A histidine on an exposed loop, with tyrosines and arginines nearby, marks the site where a 78-residue minibinder meets its target, a purine nucleoside phosphorylase from Alphaproteobacteria. All structures and binding outcomes here are computer predictions, not measurements.

Target sequence: MIAPHPTPHPTPHLTTPNLTGAGASHGFFSRAGGVSRDIFSSLNVGLGSSDDFSNVVENRLRCRETLGADHLLTLYQIHSADVVIVSEPWSGQGPKADAMATRLKGVALGVLAADCMPFLFIDPDAEIIGAAHAGWRGALAGVLEETVRAMVSLGAKPERISCAVGPCMRQPNFEVGLDVLEAFLKRHPDSETFFAPGANADKRQLDLVGFGRSRLASAGVERLDDVRVCTVDCAADYFSYRASRRAGEPDYGRNLSAIALGSGGGA

Starting binder: MKKYKLTKEEKEIVKKIAKEAVKSDDLVETIVKLLKESGKKNLSYLLFEVMDELEKKYKKVSDSDEDYTDMAQNKLYG

The two are predicted to dock like this:
């Protein structure tokens, strides 16, 4: 669901009913509405790419304006379960971590993905937000649970948290080897239910979103909306690592997913 | 972007990097170091070719494993 934007530089993005209903300024941004060219056309926000730095900066500014935030914070993502509690804004890539939580107003928390799962969180009563980047390693390591724990440390309650998952690789495209299955079963013996048969006996199809939902439920978060978009299937609208590799492209762009507390005075 | 083809020199660089990386204690750090030392400009494409070599020849990573590519790119460009 892409919302129209009243600024001179529209940046198409999806919102979810539960985050909108919680008063969050948020978006799962598409690849449209930026200034980048060629394989990065057009709204690449990845500083860890070979795209022109000035294009990435302009694209990030457009997303920040769409959100009505004073700051847009991102991370140097390392595919971990590490979470930063944000007490002051920063510029550039940010700290090494894969999730953030804050009570700051005027700050949008952004995570980058191009097939990995982006999660956005809000406790509207406590006025606490979170954002997490969860590839399969980070999800298995507990980045979602750790994000909830960080929000709780700030005063959130899991039963009040509304969460949404954005565009990512979905099970029909998520082929993995038995090594991944073994890693999941070692840490979560009952996680076999998230693996369907693959192309042969040595391959499985991973339902990573289903696994993420189970981890959130174990942390007490039951309110999860899903935009139900596969980045691989929808590569015309969202950057996808898998799609870029299949096309023989020399690099790939990153999509932004971001959330800020609703503003009483801005935007 | 136009389709990219590796030169003979670049193909040899890719093979050397993959061979050294598979022996190393830190796959990503080794790849990043050797790509930077190569003096080449097309580092992201060479990285993709190294990942292909690791998967196909050494069975070290899989094509579903964006994690290592993303980690390496953050070190190359971040």
């Amino acid at each position: 669901m892409i919302a129209p934007h009243p600024t001179p530089h529209p940046t198409p993005h999806l919102t979810t009913p539960n985050l909108t209903g919680a008063g969050a300024s948020h978006g799962f941004f598409s690849r449209a509405g930026g200034v980048s060219r060629d394989i990065f056309s057009s709204l690449n926000v990845g500083l860890g790419s070979s795209d022109d730095f000035s294009n990435v900066v302009e694209n990030r500014l457009r997303c920040r304006e769409t959100l009505g935030a004073d700051h847009l914070l991102t991370l140097y993502q390392i595919h971990s379960a590490d979470v930063v509690i944000v007490s002051e804004p920063w510029s550039g890539q940010g700290p090494k971590a894969d999730a953030m939580a804050t009570r700051l107003k005027g700050v949008a928390l952004g995570v980058l993905a191009a097939d990995c799962m982006p999660f956005l969180f809000i406790d509207p009563d406590a006025e606490i937000i979170g954002a997490a980047h969860a590839g399969w390693r980070g999800a298995l390591a507990g980045v979602l649970e750790e994000t909830v724990r960080a929000m709780v440390s700030l005063g959130a309650k899991p039963e009040r948290i509304s969460c949404a998952v954005g565009p990512c690789m979905r099970q029909p495209n998520f082929e993995v080897g038995l090594d991944v299955l073994e890693a999941f079963l070692k840490r979560h013996p009952d996680s076999e239910t998230f693996f369907a048969p693959g192309a042969n006996a040595d391959k499985r199809q991973l339902d990573l979103v289903g696994f993420g939902r189970s981890r959130l439920a174990s942390a007490g978060v039951e309110r999860l909306d899903d935009v139900r978009v596969c980045t691989v299937d929808c590569a015309a609208d969202y950057f996808s690592y898998r799609a870029s590799r299949r096309a023989g492209e020399p690099d790939y762009g990153r999509n932004l997913s971001a959330i800020a507390l609703g503003s009483g005075g801005g935007a | 972007m136009k389709k990219y083809k590796l030169t003979k020199e670049e193909k040899e660089i890719v093979k050397k990097i993959a061979k050294e990386a598979v022996k190393s204690d830190d796959l990503v750090e080794t790849i990043v170091k050797l790509l930077k030392e190569s003096g080449k400009k097309n580092l992201s494409y060479l990285l993709f070719e190294v990942m292909d070599e690791l998967e196909k020849k050494y069975k070290k990573v899989s094509d579903s494993d964006e994690d290592y590519t993303d980690m390496a790119q953050n070190k190359l460009y971040g």

Each step mutates the best design so far, called the parent sequence, and is judged against it.

Problem: Do E55→A in the binder's helix 3 and T69→V in helix 4 hurt or help binding?

Solution: They are predicted to help, and both are carried forward. Position 55 has no steady target contact before or after. Valine 69 gives up threonine's hydrogen bond to target Y241 but still packs against it. A nonpolar neighbour may suit that ring, though neither mutation is tested alone.

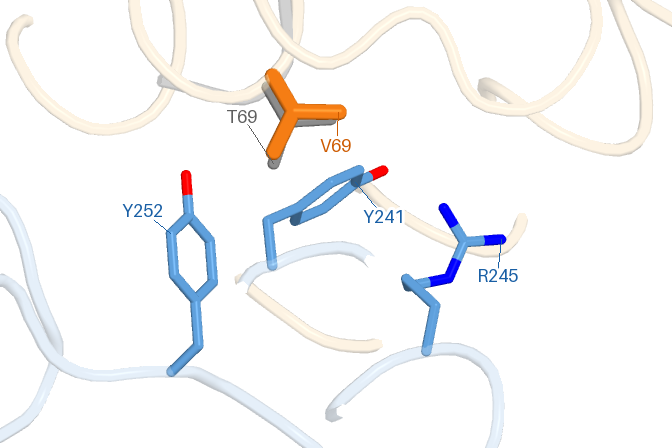
T69→V beside target Y241, R245 and Y252, with the old side chain gray, the new one orange and target residues blue. Each close-up shows one of several predicted models, with close polar atoms joined by dashes; the text goes by what most predictions agree on, which may be fewer bonds.

Problem: Do D52→T in helix 3 and D65→S in the following loop undermine the parent sequence?

Solution: No, predicted binding keeps pace, and the parent sequence stays. Position 52 trades a salt bridge with target R245 for a hydrogen bond. Position 65 loses its salt bridge to target R137 and hydrogen-bonds to Y241 instead. Neutral polar contacts seem adequate substitutes here.

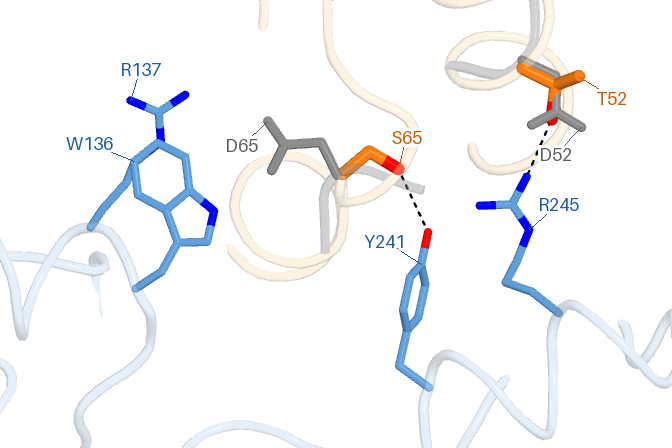
D65→S and D52→T with target W136, R137, Y241 and R245.

Problem: Are M71→V and Q73→V, both in helix 4, an upgrade?

Solution: No, they are a large predicted downgrade and are dropped. Valine 71 keeps the packing on target H79 and adds I78. Valine 73 loses glutamine's hydrogen bonds to target D251 and R254 and only grazes them. Its short reach may be costly, and valine's branching suits helices poorly, but either mutation could be responsible.

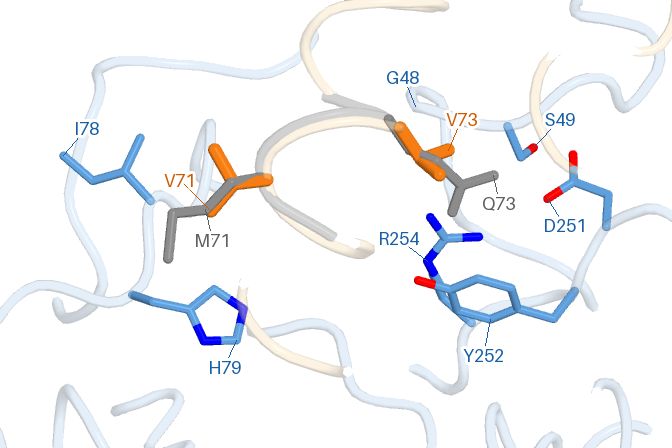
Q73→V and M71→V with target G48, S49, I78, H79, D251, Y252 and R254.

Problem: What does Y45→E in helix 3 do to binding?

Solution: It strengthens predicted binding and joins the parent sequence. Position 45 still rests on target P250, though their backbone hydrogen bond disappears. Meanwhile binder K3 gains a backbone hydrogen bond with target G248, and binder Y4 packs against target E249 and P250. Removing the bulky ring plausibly lets the binder's N-terminus settle onto this loop.

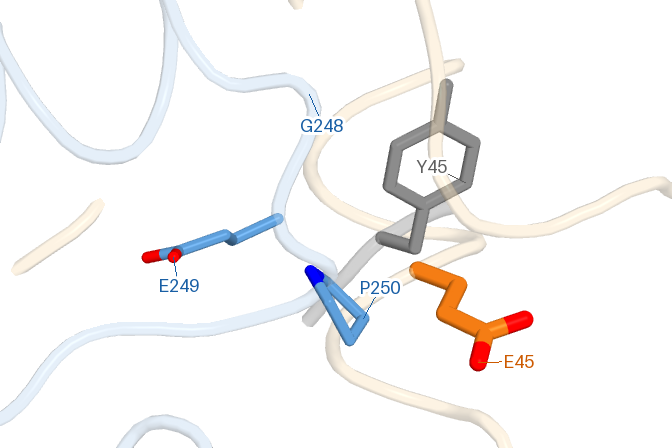
Y45→E beside target G248, E249 and P250.

Problem: Are K3→D and Y4→E, in the N-terminal loop, predicted to strengthen or weaken binding?

Solution: They are predicted to weaken it and are discarded. Both positions lose their hold on target G248 to P250, and a new salt bridge from binder D63 to target K203 does not compensate. Likely causes are the missing aromatic ring and two extra negative charges near target E249.

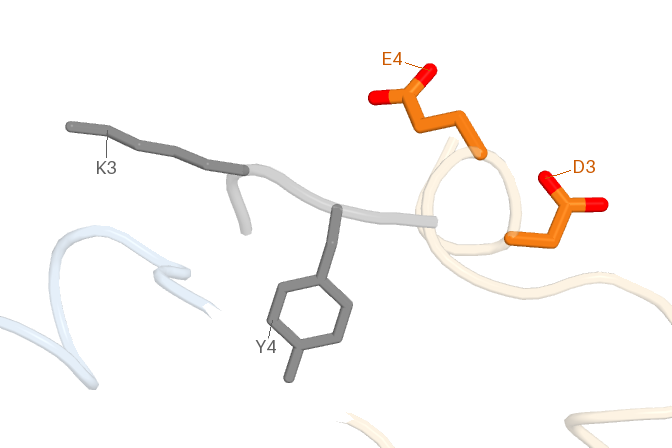
K3→D and Y4→E, with the old binder laid onto the new pose and no target residue close enough to draw.

Problem: Please excuse the basic question, but what does M71→P in helix 4 do to affinity?

Solution: It sharply reduces predicted affinity and is not kept. Methionine packs against target H79, whereas the proline variant cannot be placed on the target with confidence. Proline lacks the backbone NH that a helix needs, so it probably distorts this contact-rich segment.

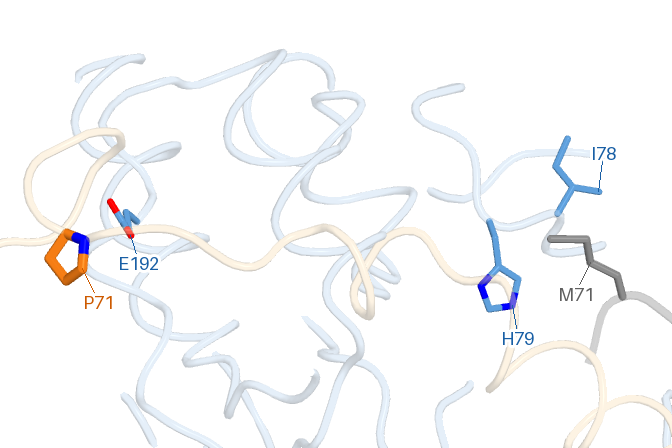
M71→P laid onto the earlier design's pose, with target I78, H79 and E192.

Problem: Does K59→G, in the loop after helix 3, hurt or help?

Solution: Neither, by prediction, so the parent sequence stands. Neither lysine nor glycine makes steady contact with the target, and the loop appears to tolerate the added flexibility.

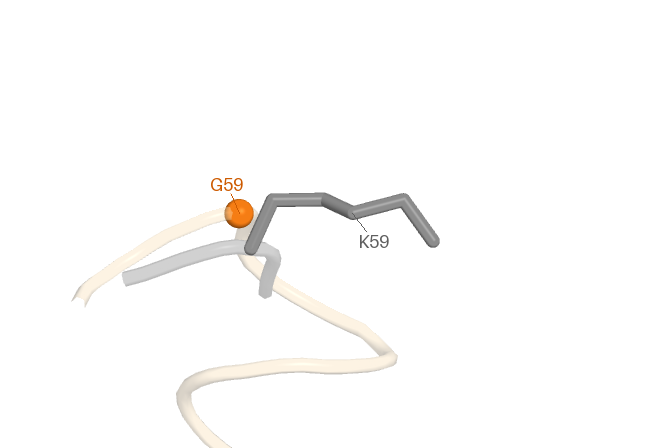
K59→G, with no target residue near enough to draw.

Problem: Do S44→G in helix 3 and D70→Y in helix 4 undermine the parent sequence?

Solution: Yes, they undermine predicted binding and are dropped. Serine hydrogen-bonds to target D251 and the P250 backbone, while glycine only brushes P250. Tyrosine 70 packs against target Q77, H79 and R254 and hydrogen-bonds to Q77, but forfeits aspartate's hydrogen bond to H79 and salt bridge to R254. The added bulk apparently fails to repay the lost polar contacts, though the two effects cannot be separated.

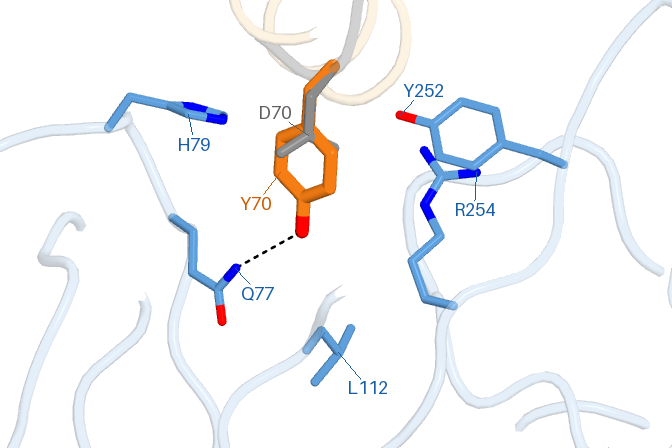
D70→Y with target Q77, H79, L112, Y252 and R254.

Problem: Are D65→G in the loop and D67→S in helix 4 an upgrade?

Solution: No, they are a predicted sideways move and are not adopted. Both salt bridges to target R137 vanish, as does position 67's hydrogen bond to target H79. Serine still touches H79 and hydrogen-bonds to R137, while binder S62 gains a hydrogen bond to target D179. Charge pairing with R137 looks dispensable.

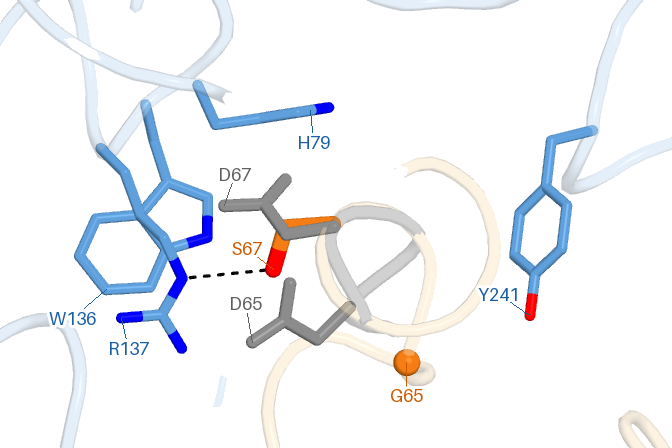
D67→S and D65→G with target H79, W136, R137 and Y241.

Problem: What do Y4→K at the N-terminus and E45→D and F48→H in helix 3 do to binding?

Solution: They greatly weaken predicted binding, and none is kept. Lysine 4 loses the packing on target E249 and P250, while aspartate 45 retains P250. Histidine 48 still touches target Y241, R245 and P250 and hydrogen-bonds to the P250 backbone, but loses phenylalanine's contact with D251 and Y252. Reduced aromatic packing at positions 4 and 48 is a plausible cause, although no mutation is isolated.

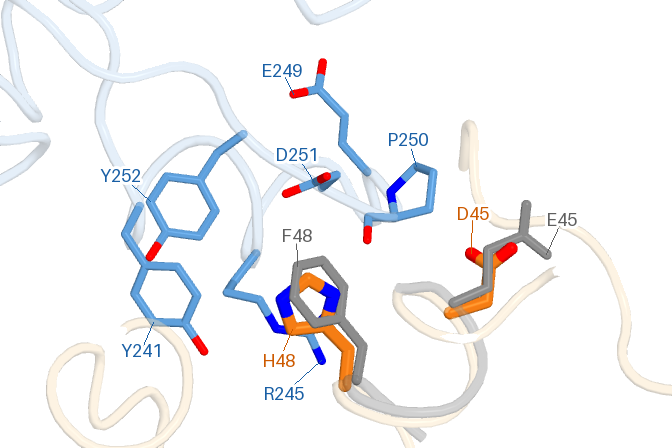
F48→H and E45→D with target Y241, R245, E249, P250, D251 and Y252.

Problem: Are M1→T at the N-terminus and Y77→V in helix 4 predicted to strengthen or weaken binding?

Solution: They are predicted to weaken it greatly and are discarded. Tyrosine 77 lies across target G48, S49 and S50, whereas valine reaches only G48. Threonine 1 packs on target A247, which methionine only skims, but binder K3 loses its hydrogen bond to target G248. Both ends of the binder loosen, so either may contribute.

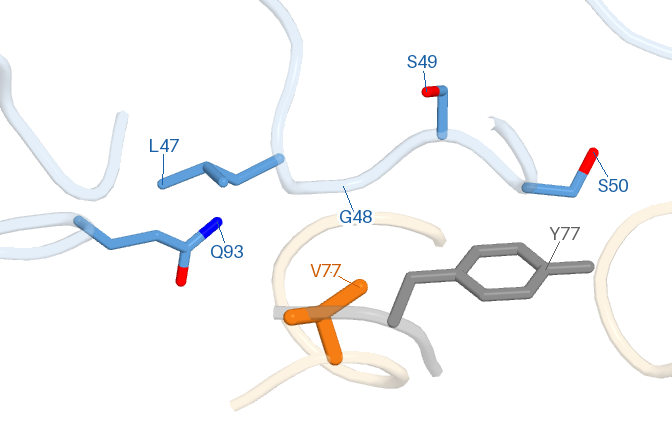
Y77→V with target L47, G48, S49, S50 and Q93.

Problem: A simple question: what does Q73→F in helix 4 do to affinity?

Solution: It leaves predicted affinity about the same, and glutamine stays. Hydrogen bonds to target D251 and R254 give way to packing against D251 and Y252. Those bonds are evidently replaceable. Alongside the earlier valine variant, this suggests that reaching the target matters more here than polarity.

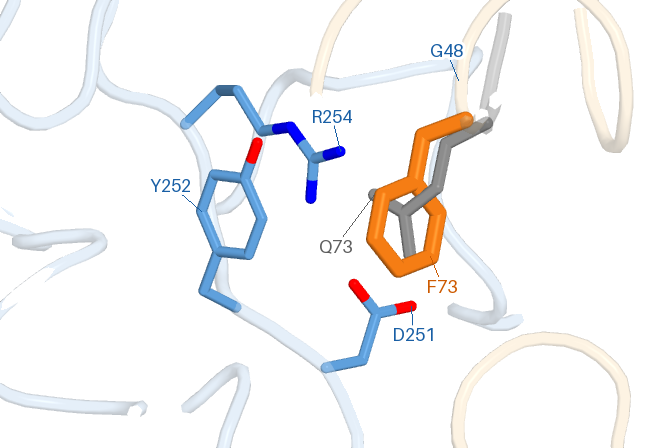
Q73→F with target G48, D251, Y252 and R254.

Problem: Does D67→R in helix 4 hurt or help?

Solution: Neither, in the prediction, so the parent sequence is unchanged. Arginine keeps the packing on target H79 and R137, but loses the hydrogen bond to H79 and puts a like charge beside R137. Binder D65 also loses its salt bridge to that residue. The contacts do not explain why this costs so little.

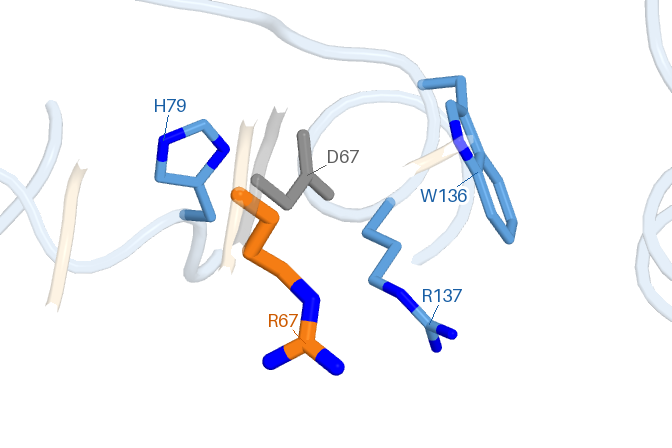
D67→R with target H79, W136 and R137.

Problem: Do S64→P in the loop and E66→D and D67→E in helix 4 undermine the parent sequence?

Solution: No, they are predicted to build on it, and all are kept. Proline 64 trades a hydrogen bond to the target's E175 backbone for packing on R242. Aspartate 66 leaves target Y252 and forms a salt bridge with R242, while staying against Y241 and near the like-charged D115. The longer glutamate 67 keeps aspartate's contacts, adds packing on target G135 and W136, and hydrogen-bonds to the backbone of W136 and R137. Extra reach and the engagement of R242 may both help, but credit cannot be divided.

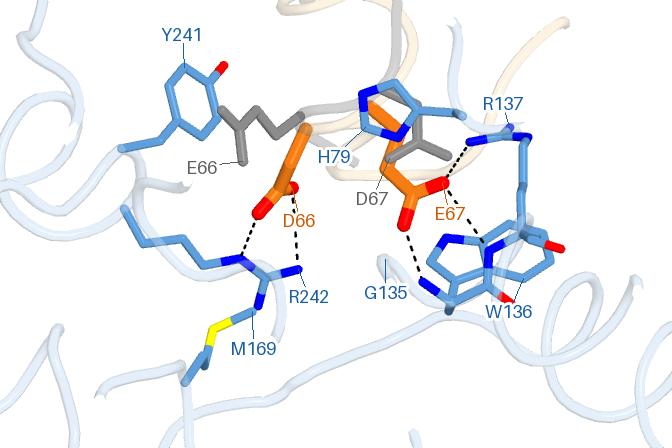
D67→E and E66→D with target H79, G135, W136, R137, M169, Y241 and R242.

That variant is the best overall, carrying Y45→E, E55→A, S64→P, E66→D, D67→E and T69→V. Its interface is confidently modelled, and its predicted binding is far better than the starting binder's.

Final binder: MKKYKLTKEEKEIVKKIAKEAVKSDDLVETIVKLLKESGKKNLSELLFEVMDELAKKYKKVSDPDDEYVDMAQNKLYG

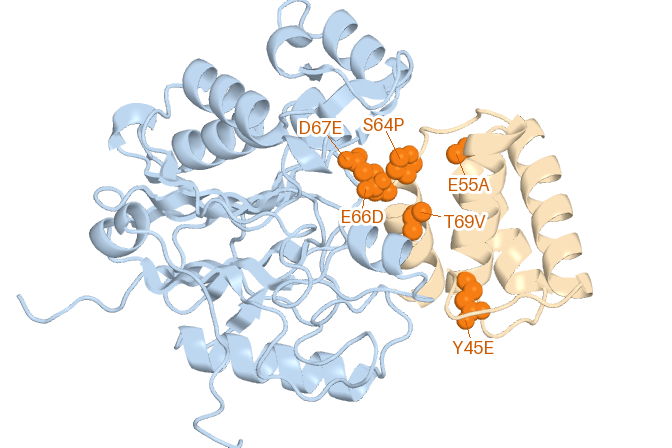
The final complex, with the target pale blue, the binder pale orange and the side chains that differ from the start as orange spheres.

For this target, the predictions favor an intact helix 4 and broad aromatic packing: binder F48 against target Y241, R245 and P250 to Y252, binder Y77 across target G48 to S50, and binder Y4 on target E249 and P250, with glutamate preferred to tyrosine at nearby position 45. They also favor binder S44 bonding to target D251, D70 bridging target H79 and R254, M71 against H79, V69 against target Y241, and a far-reaching glutamine or phenylalanine at 73. The combination of binder P64, D66 and E67 suits target R242 and the G135 to R137 stretch. Much of this evidence comes from grouped mutations.

Binder positions 52, 59, 65 and 67 tolerate the changes tried. The predictions disfavor proline at 71, paired valines at 71 and 73, acids at 3 and 4, glycine at 44 with tyrosine at 70, and combinations that strip away the aromatic contacts.